Designing a minibinder against ribosome-binding factor A

The binder covers a surface of ribosome-binding factor A from an Erysipelotrichia bacterium that spans an early helix, the edge of a sheet and the long final helix, where greasy side chains lie among charged ones. Every outcome here is a prediction drawn from modeled complexes, and neither the structures nor the binding are measured.

Target sequence: MSLKKERLQSEILRHLTLIIRDDVKDSSVGYVTVTDVILNNDSSIAKVYVTFLDKYNKDEYRLAALNKAKGLIRSKLSKKLTIRKCPEIIFVLDTSLQKANRIDEIISQLNKEEEK

Starting binder, with 94 residues and three helices: DEYRIRRAWQRIIQLLEEIVFFLEAGDLEGARRVARELRAALRRFAREIARVVRYYGDDGDFRRAIRNENNDYQRIVRRIIRDLERLFARRARR

Here is the predicted structure of the unmutated complex.
């Protein structure tokens, strides 16, 4: 049932937020926000959407560093999910800020056209 | 609690997409109505951030991380609102 899946996704999001904050010691990861968790149909894979705050490194380097820690993260998560098999974790970049930037560009272009 | 911040941000993205839809359709009244909702949604987003910052008030590093993390999000939406207000004002003079 999709409601059960939605509740599990929310639970994983809450646990991952704390695990990443407290247990990931790699400074090259920087500050990470978990923005969404999407499970596949049988809940064997969790796609975990993240954003990064640190502007020193490109997002791809920080994502790679986070994915290197996914074994530790999954191990910690599995101890929190006592009644379900822990899904594989795949971290992906949340593009919602880039979407907002594109919309800003559209509106800016419309304003330029109105200046004429 | 952080879940509320994420949900408030997703609402903002939805509203931004609706604004572009109405603007591309030539429906300025529709775009203006959604822009009012966007301002309310930004206020809710800011309130949820402030609530989480207060909840973790004894952890200065965590508070700074939350504020820094969401500054870019708020900054871009405020810029969009200013640009929308300019656009609406210009088209009202046509």
């Amino acid at each position: 049932m999709s409601l059960k899946k939605e509740r599990l996704q929310s639970e994983i999001l809450r646990h991952l937020t704390l695990i990443i904050r407290d247990d990931v010691k790699d400074s090259s990861v920087g500050y990470v926000t978990v923005t969404d968790v999407i499970l596949n149909n049988d809940s064997s894979i969790a796609k975990v959407y993240v954003t990064f705050l640190d502007k020193y490194n490109k997002d791809e380097y920080r994502l790679a560093a986070l994915n290197k820690a996914k074994g530790l993260i999954r191990s910690k998560l599995s101890k929190k999910l006592t009644i379900r098999k822990c899904p594989e974790i795949i971290f992906v970049l949340d593009t919602s800020l880039q979407k907002a930037n594109r919309i800003d560009e559209i509106i800016s272009q419309l304003n330029k056209e109105e200046e004429k | 609690d952080e879940y509320r911040i994420r949900r408030a941000w997703q609402r903002i993205i939805q509203l931004l997409e609706e604004i572009v839809f109405f603007l591309e359709a030539g429906d300025l009244e529709g775009a203006r109505r959604v822009a009012r909702e966007l301002r309310a949604a930004l206020r809710r987003f800011a309130r949820e951030i402030a609530r989480v910052v207060r909840y973790y008030g004894d952890d200065g590093d965590f508070r700074r991380a939350i504020r820094n993390e969401n500054n870019d999000y708020q900054r871009i939406v405020r810029r969009i609102i200013r640009d929308l207000e300019r656009l609406f004002a210009r088209r009202a003079r046509r």

Mutations are always in the binder, and each variant builds on the best design so far.

The binder's Ile13, Val20 and Leu23 rest on the target's Ser96, Ile103 and Leu110. With leucine, glycine and arginine in their respective places, is predicted binding upgraded or downgraded? Sharply downgraded. No reliable pose emerges, plausibly because the first helix gives up greasy contacts.

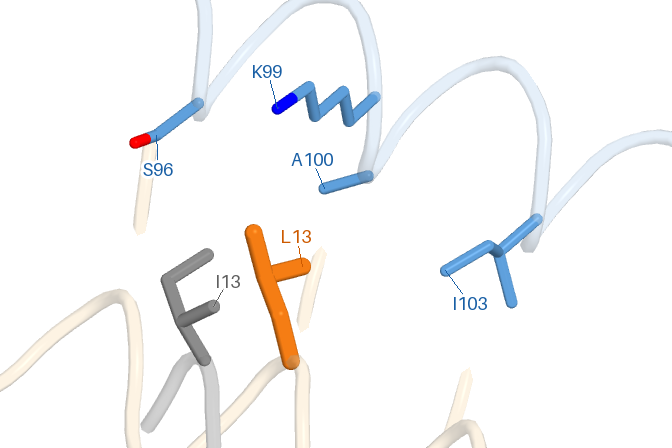
Leucine in place of Ile13 near target Ser96, Lys99, Ala100 and Ile103, with the old side chain gray, the new one orange and the target's residues blue. The close-ups each come from a single predicted structure, whose polar contacts are dashed; the text counts only contacts that most of the models share.

Glu2 grazes target Thr17, Glu69 lies on target Thr33 and Leu53, and Arg91 pairs with target Glu114. Are alanine, arginine and methionine in their respective places likely to reinforce the interaction? No, it is likely left as is. Arg69 hydrogen-bonds to the backbone of target Val34, perhaps offsetting the salt bridge Met91 cannot make. The starting design stays.

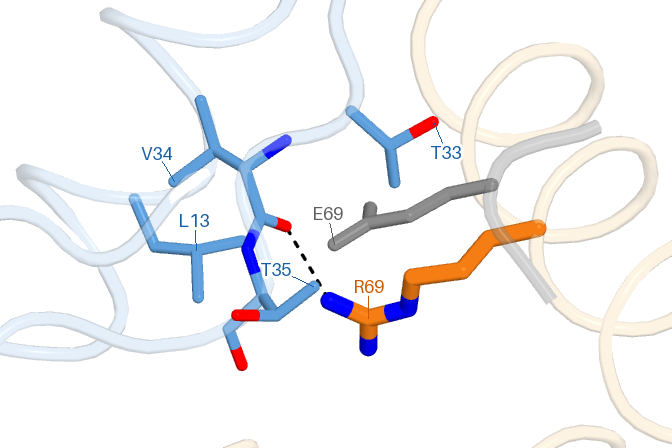
Arginine in place of Glu69, with target Thr33, Val34 and Thr35.

Ile80 presses against target Asp104, while Arg90 bonds to target Asn111 and Glu115. With glycine in place of Ile80 and glutamine in place of Arg90, is the predicted binder stronger or weaker? Much weaker. The model finds no dependable pose; lost bulk, lost charge or a loosened helix could each be responsible.

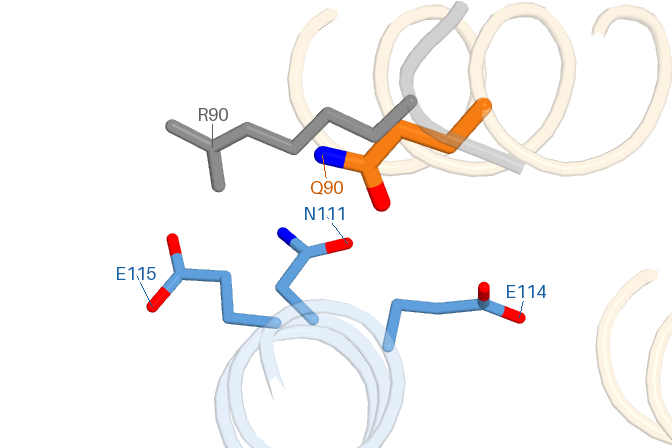
Glutamine in place of Arg90, with target Asn111, Glu114 and Glu115.

Ala65 touches target Tyr31, and Leu87 sits against target Leu110, Asn111 and Glu114. Do isoleucine in place of Ala65 and valine in place of Leu87 make the modeled binder stickier? No, far less sticky, with no trustworthy pose. Isoleucine may crowd its site, or valine may fall short of its partners.

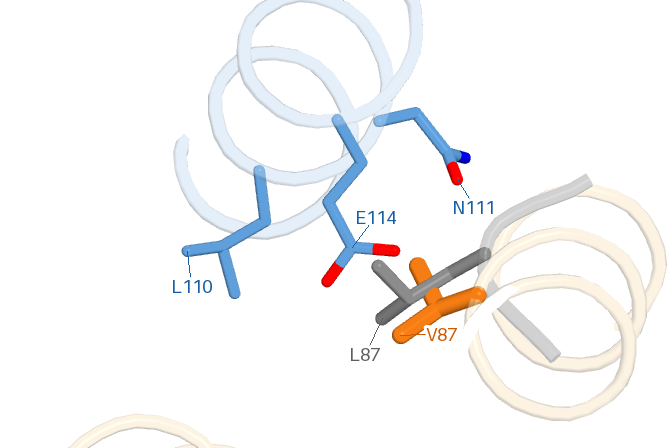
Valine in place of Leu87, with target Leu110, Asn111 and Glu114.

Phe62 leans on target Arg21, and Ile80 on target Asp104. Will methionine in place of Phe62 and leucine in place of Ile80 let the binder engage more strongly in the model? No, far less strongly, and its placement is uncertain. Both mutations stay hydrophobic, so shape may matter.

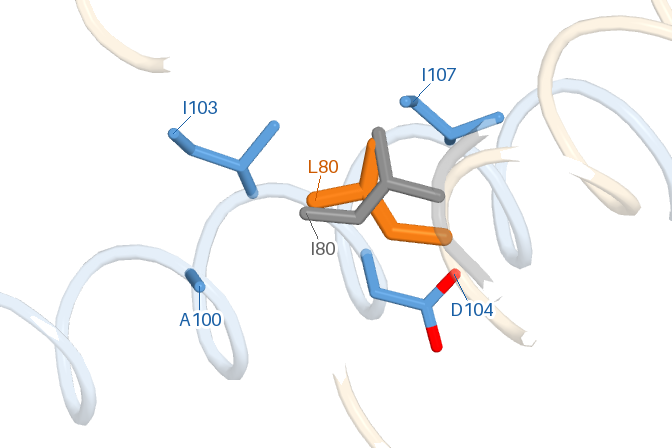
Leucine in place of Ile80, with target Ala100, Ile103, Asp104 and Ile107.

Val52 has no lasting target contact, and Tyr73 lies on target Leu97. Is the variant with arginine in place of Val52 and phenylalanine in place of Tyr73 a predicted upgrade or downgrade? An upgrade, and both mutations carry forward. Arg52 hydrogen-bonds to the backbone of target Val34, while Phe73 keeps the leucine contact. Either the new bond or a greasier ring could explain the gain.

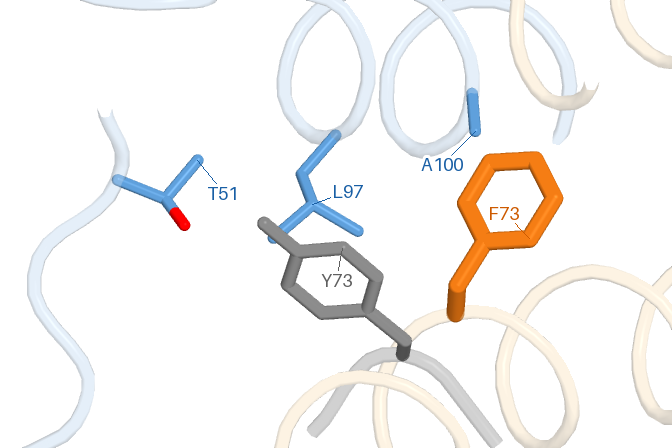
Phenylalanine in place of Tyr73, with target Thr51, Leu97 and Ala100.

The binder's Arg7 now pairs with target Glu6 and Asp36, and Arg91 with target Glu114; Arg64 has no regular partner. Are tyrosine in place of Arg7, proline in place of Arg64 and glycine in place of Arg91 likely to reinforce the interaction? No, it is likely badly undermined. The binder shifts, and none of the new residues holds a contact. Salt bridges vanish, and proline may also disrupt the third helix.

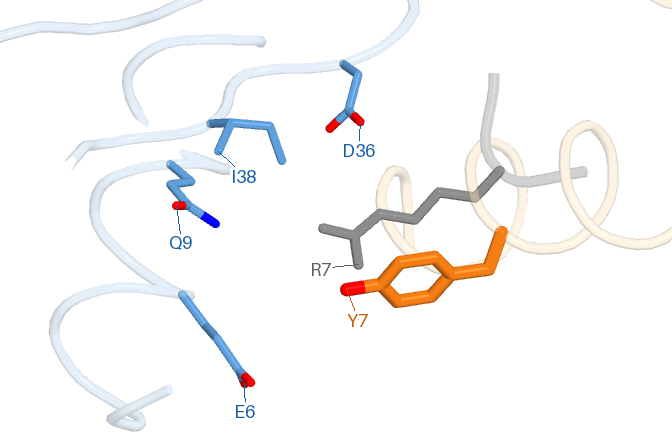
Tyrosine in place of binder Arg7, with target Glu6, Gln9, Asp36 and Ile38.

Tyr56 contacts target Thr17, Leu18 and Arg21. With leucine in its place and asparagine in place of the binder's salt-bridging Arg7, is predicted binding stronger or weaker than in the best design so far? Weaker. Leu56 loses steady contact and Asn7 only brushes target Asp36, suggesting that reach and charge are missed.

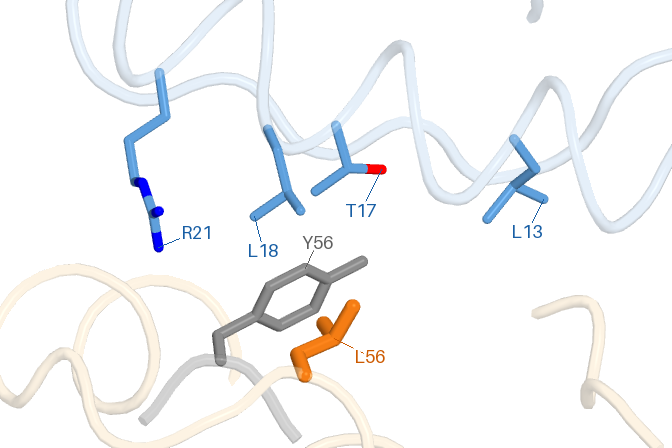
Leucine in place of Tyr56, with target Leu13, Thr17, Leu18 and Arg21.

Ile5 packs and backbone-bonds with target Thr35, and Ala65 touches target Tyr31 and Leu53. Do histidine in place of Ile5 and phenylalanine in place of Ala65 make the modeled binder stickier? No, less sticky. His5 moves to target Met1 and Ile38, and Phe65 to target Thr17, so the rings may not fit the original sites.

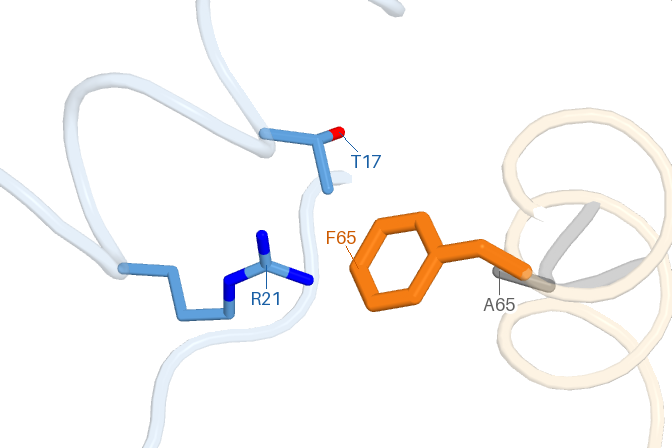
Phenylalanine in place of Ala65, with target Thr17 and Arg21.

Ile5 still sits on target Thr35, Asp72 lacks a steady partner, and Leu84 meets target Ile107. Will proline, histidine and phenylalanine in their respective places let the binder engage more strongly in the model? Yes, more strongly, and all three are kept. Pro5 stays on the threonine, His72 reaches target Leu97, and Phe84 only skims the isoleucine. Added cover for the leucine may help, as may proline at the start of a helix.

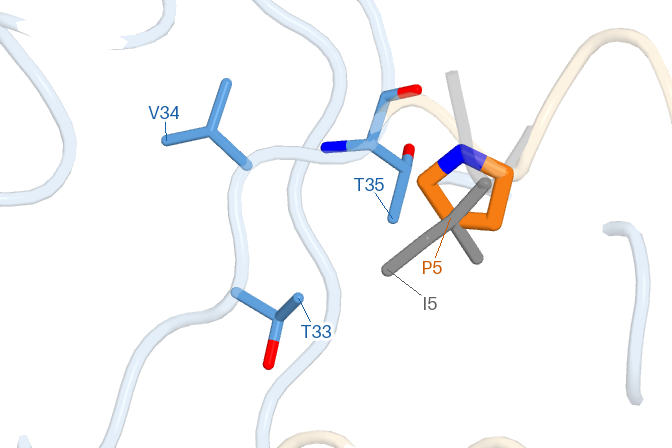
Proline in place of Ile5, with target Thr33, Val34 and Thr35.

Glu2 hydrogen-bonds to target Ser10, Trp9 spreads over target Thr35, Thr51, Asp94 and Ser96, and Ala65 touches target Tyr31. Are leucine, asparagine and tyrosine in their respective places a predicted upgrade or downgrade? A downgrade. Leu2 loses the hydrogen bond, Tyr65 moves to target Thr17 and Val34, and Asn9 scarcely reaches target Ser96. Losing the broad tryptophan ring is a plausible cause.

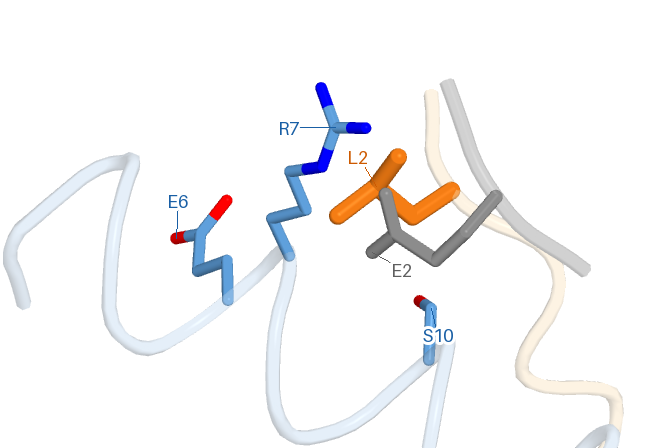
Leucine in place of Glu2, with target Glu6, Arg7 and Ser10.

Glu69 contacts target Thr33 and Thr51, and Phe73 covers target Leu97 and Ala100. Are leucine in place of Glu69 and arginine in place of Phe73 likely to reinforce the interaction? No, it is likely unchanged, and neither is retained. In a shifted pose, Leu69 rests on target Thr33 and Thr35 while Arg73 pairs with target Asp94, so gains and losses may cancel.

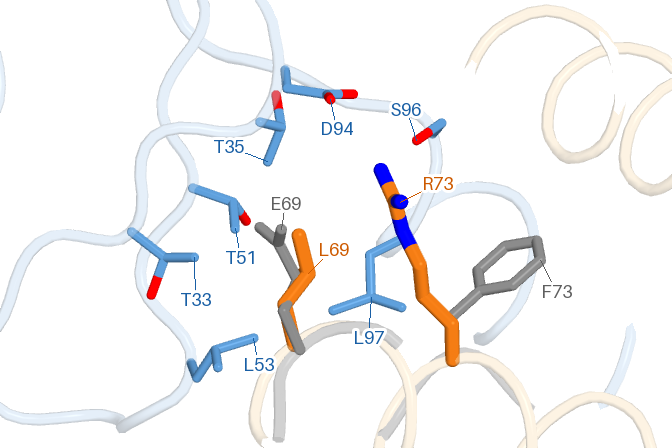
Leucine in place of Glu69 and arginine in place of Phe73, with target Thr33, Thr35, Asp94 and Leu97.

Pro5 touches target Thr35, and Ile13 lies against target Ser96 and Lys99. With histidine in place of each, is the predicted binder stronger or weaker? Much weaker. His5 keeps the threonine and His13 bonds to target Asp94, but the binder moves and Arg4 loses its salt bridges, which the new bond apparently cannot repay.

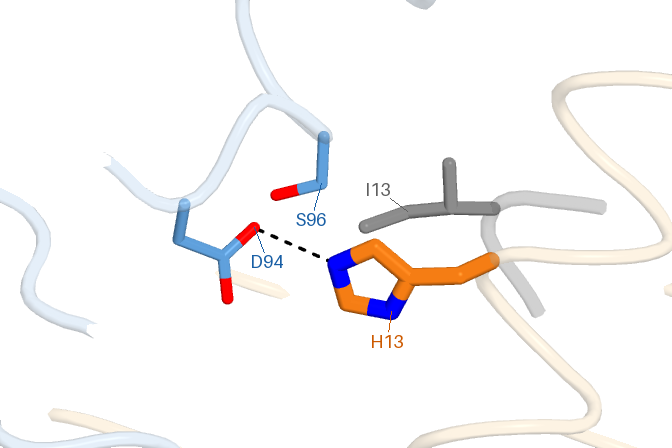
Histidine in place of Ile13, with target Asp94 and Ser96.

Phe73 covers target Leu97 and Ala100, while Arg79 and Arg94 pair with target Asp104 and Glu114. Do methionine, serine and glutamine in their respective places make the modeled binder stickier? No, less sticky. Met73 preserves the packing, so the two lost salt bridges are the likelier cost.

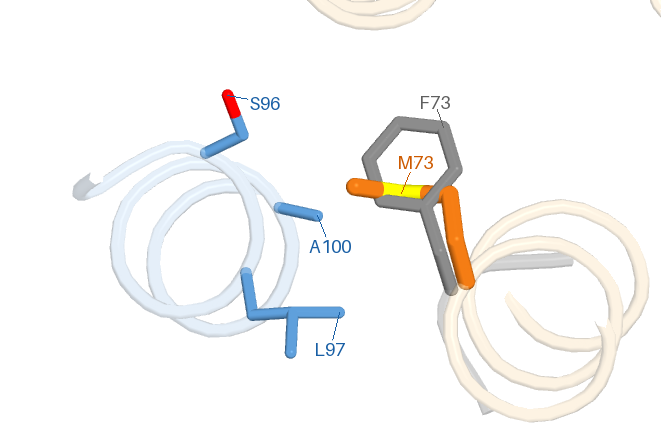
Methionine in place of Phe73, with target Ser96, Leu97 and Ala100.

The binder's Glu2 bonds to target Ser10, its Arg7 to target Glu6 and Asp36, and its Phe73 meets target Leu97 and Ala100. Will arginine, lysine and tyrosine in their respective places strengthen predicted engagement? No, they weaken it greatly. Arg2 lands near the target's own Arg7, Lys7 forms neither salt bridge, and Tyr73 keeps only the leucine. Repulsion and lost charge pairing probably combine.

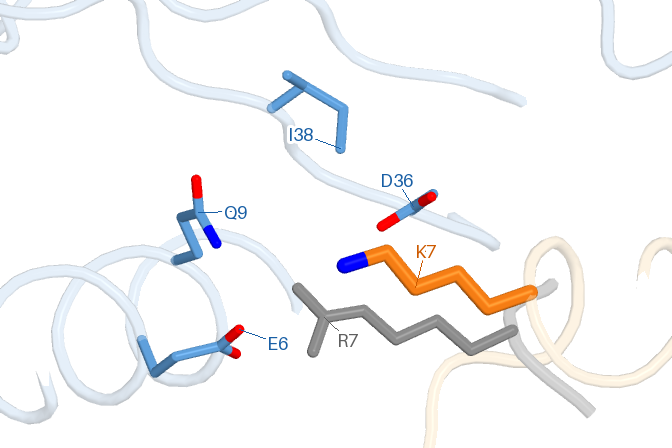
Lysine in place of binder Arg7, with target Glu6, Gln9, Asp36 and Ile38.

Glu69 contacts target Thr33 and Thr51, while Asp83 sits near target Asp104 and backbone-bonds to target Asn111. Are leucine in place of Glu69 and glycine in place of Asp83 a predicted upgrade or downgrade? An upgrade, and both carry forward. Leu69 rests on target Thr33, and Gly83 keeps the backbone bond. Relief of the repulsion between aspartates is a likely reason, though leucine may contribute.

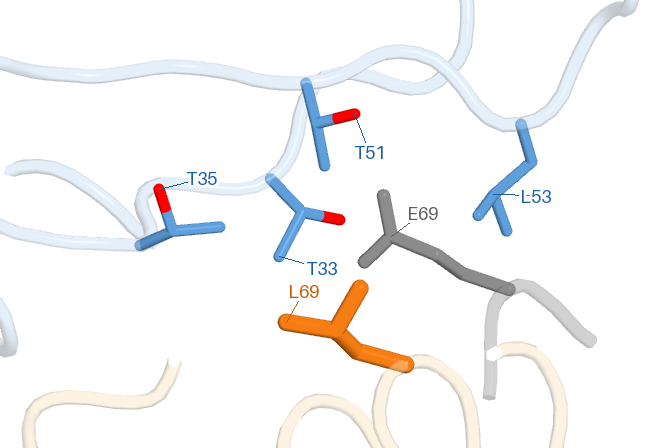
Leucine in place of Glu69, with target Thr33, Thr35, Thr51 and Leu53.

Gln10 and Ala41 have no persistent partners, and Ile13 touches target Ser96, Lys99 and Ala100. Are asparagine, glycine and leucine in their respective places likely to reinforce the interaction? No, it is likely undermined. Leu13 keeps the same partners, Asn10 grazes target Ser96 and Gly41 stays clear of the target, leaving the loss unexplained by their contacts.

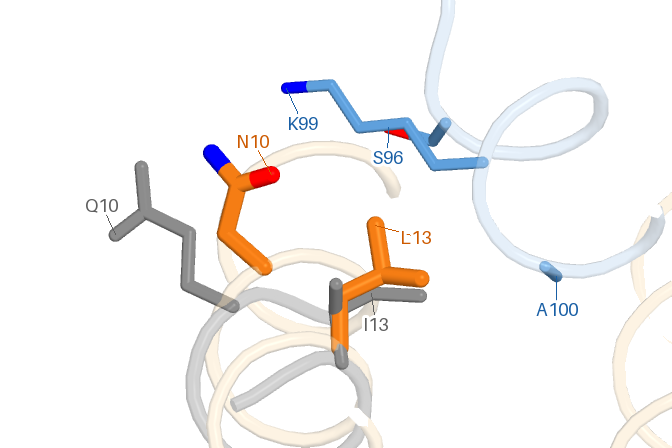
Leucine in place of Ile13 and asparagine in place of Gln10, with target Ser96, Lys99 and Ala100.

Phe73 lies on target Leu97, and Ile80 on target Ile103 and Asp104. With arginine in place of Phe73 and leucine in place of Ile80, is the predicted binder stronger or weaker? Much weaker. Arg73 pairs with target Asp94, and Leu80 keeps the same neighbors. Since Arg73 appeared earlier in a variant that held level, suspicion falls on leucine's shape, without proof.

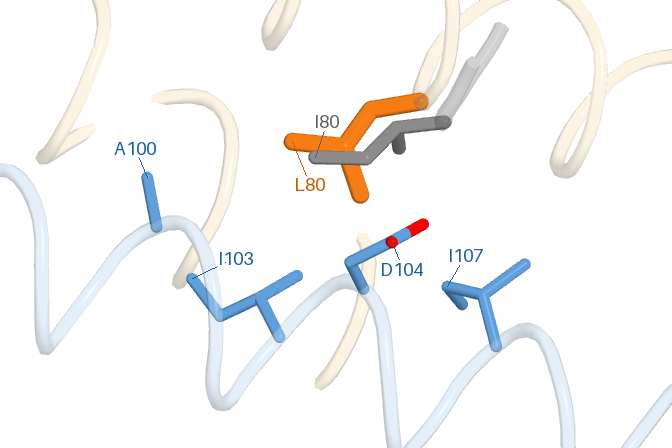
Leucine in place of Ile80, with target Ala100, Ile103, Asp104 and Ile107.

The overall best design carries Pro5, Arg52, Leu69, His72, Phe73, Gly83 and Phe84. Its interface is modeled with confidence, and its predicted binding is far better than the start's.

Final sequence: DEYRPRRAWQRIIQLLEEIVFFLEAGDLEGARRVARELRAALRRFAREIARRVRYYGDDGDFRRAIRNLNNHFQRIVRRIIRGFERLFARRARR

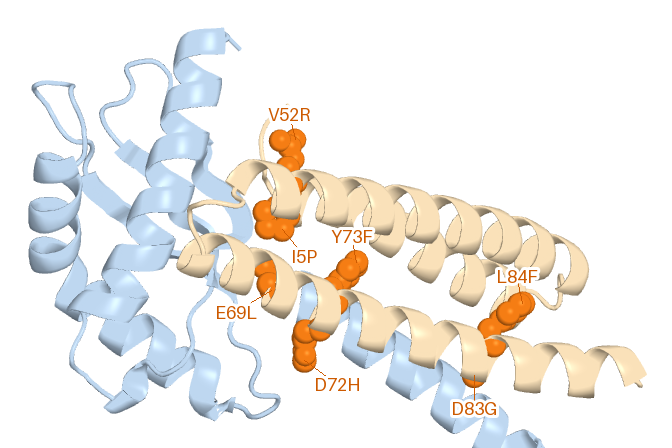
The whole final complex, with the target pale blue, the binder pale orange and the side chains that differ from the start as orange spheres.

Because mutations always come in groups, single positions are judged by inference. Along the target's final helix, from Ser96 to Leu110, the predictions favor hydrophobic cover from the binder's Trp9, Ile13, Phe73, Ile80 and Leu87, with His72 alongside. Around it they favor binder arginines facing acids: position 7 at target Asp36, 79 at target Asp104, and 90 near target Glu114 and Glu115. They also favor proline at binder position 5, tyrosine at 56 against the target's early helix, and uncharged residues at 69 and 83.

The predictions argue against placing like charges together, as with an acid beside target Asp104, and against enlarging the binder's Ala65. Every variant that replaces the binder's Arg7, Ile13 or Ile80 is predicted to bind worse, even with substitutes as similar as lysine or leucine.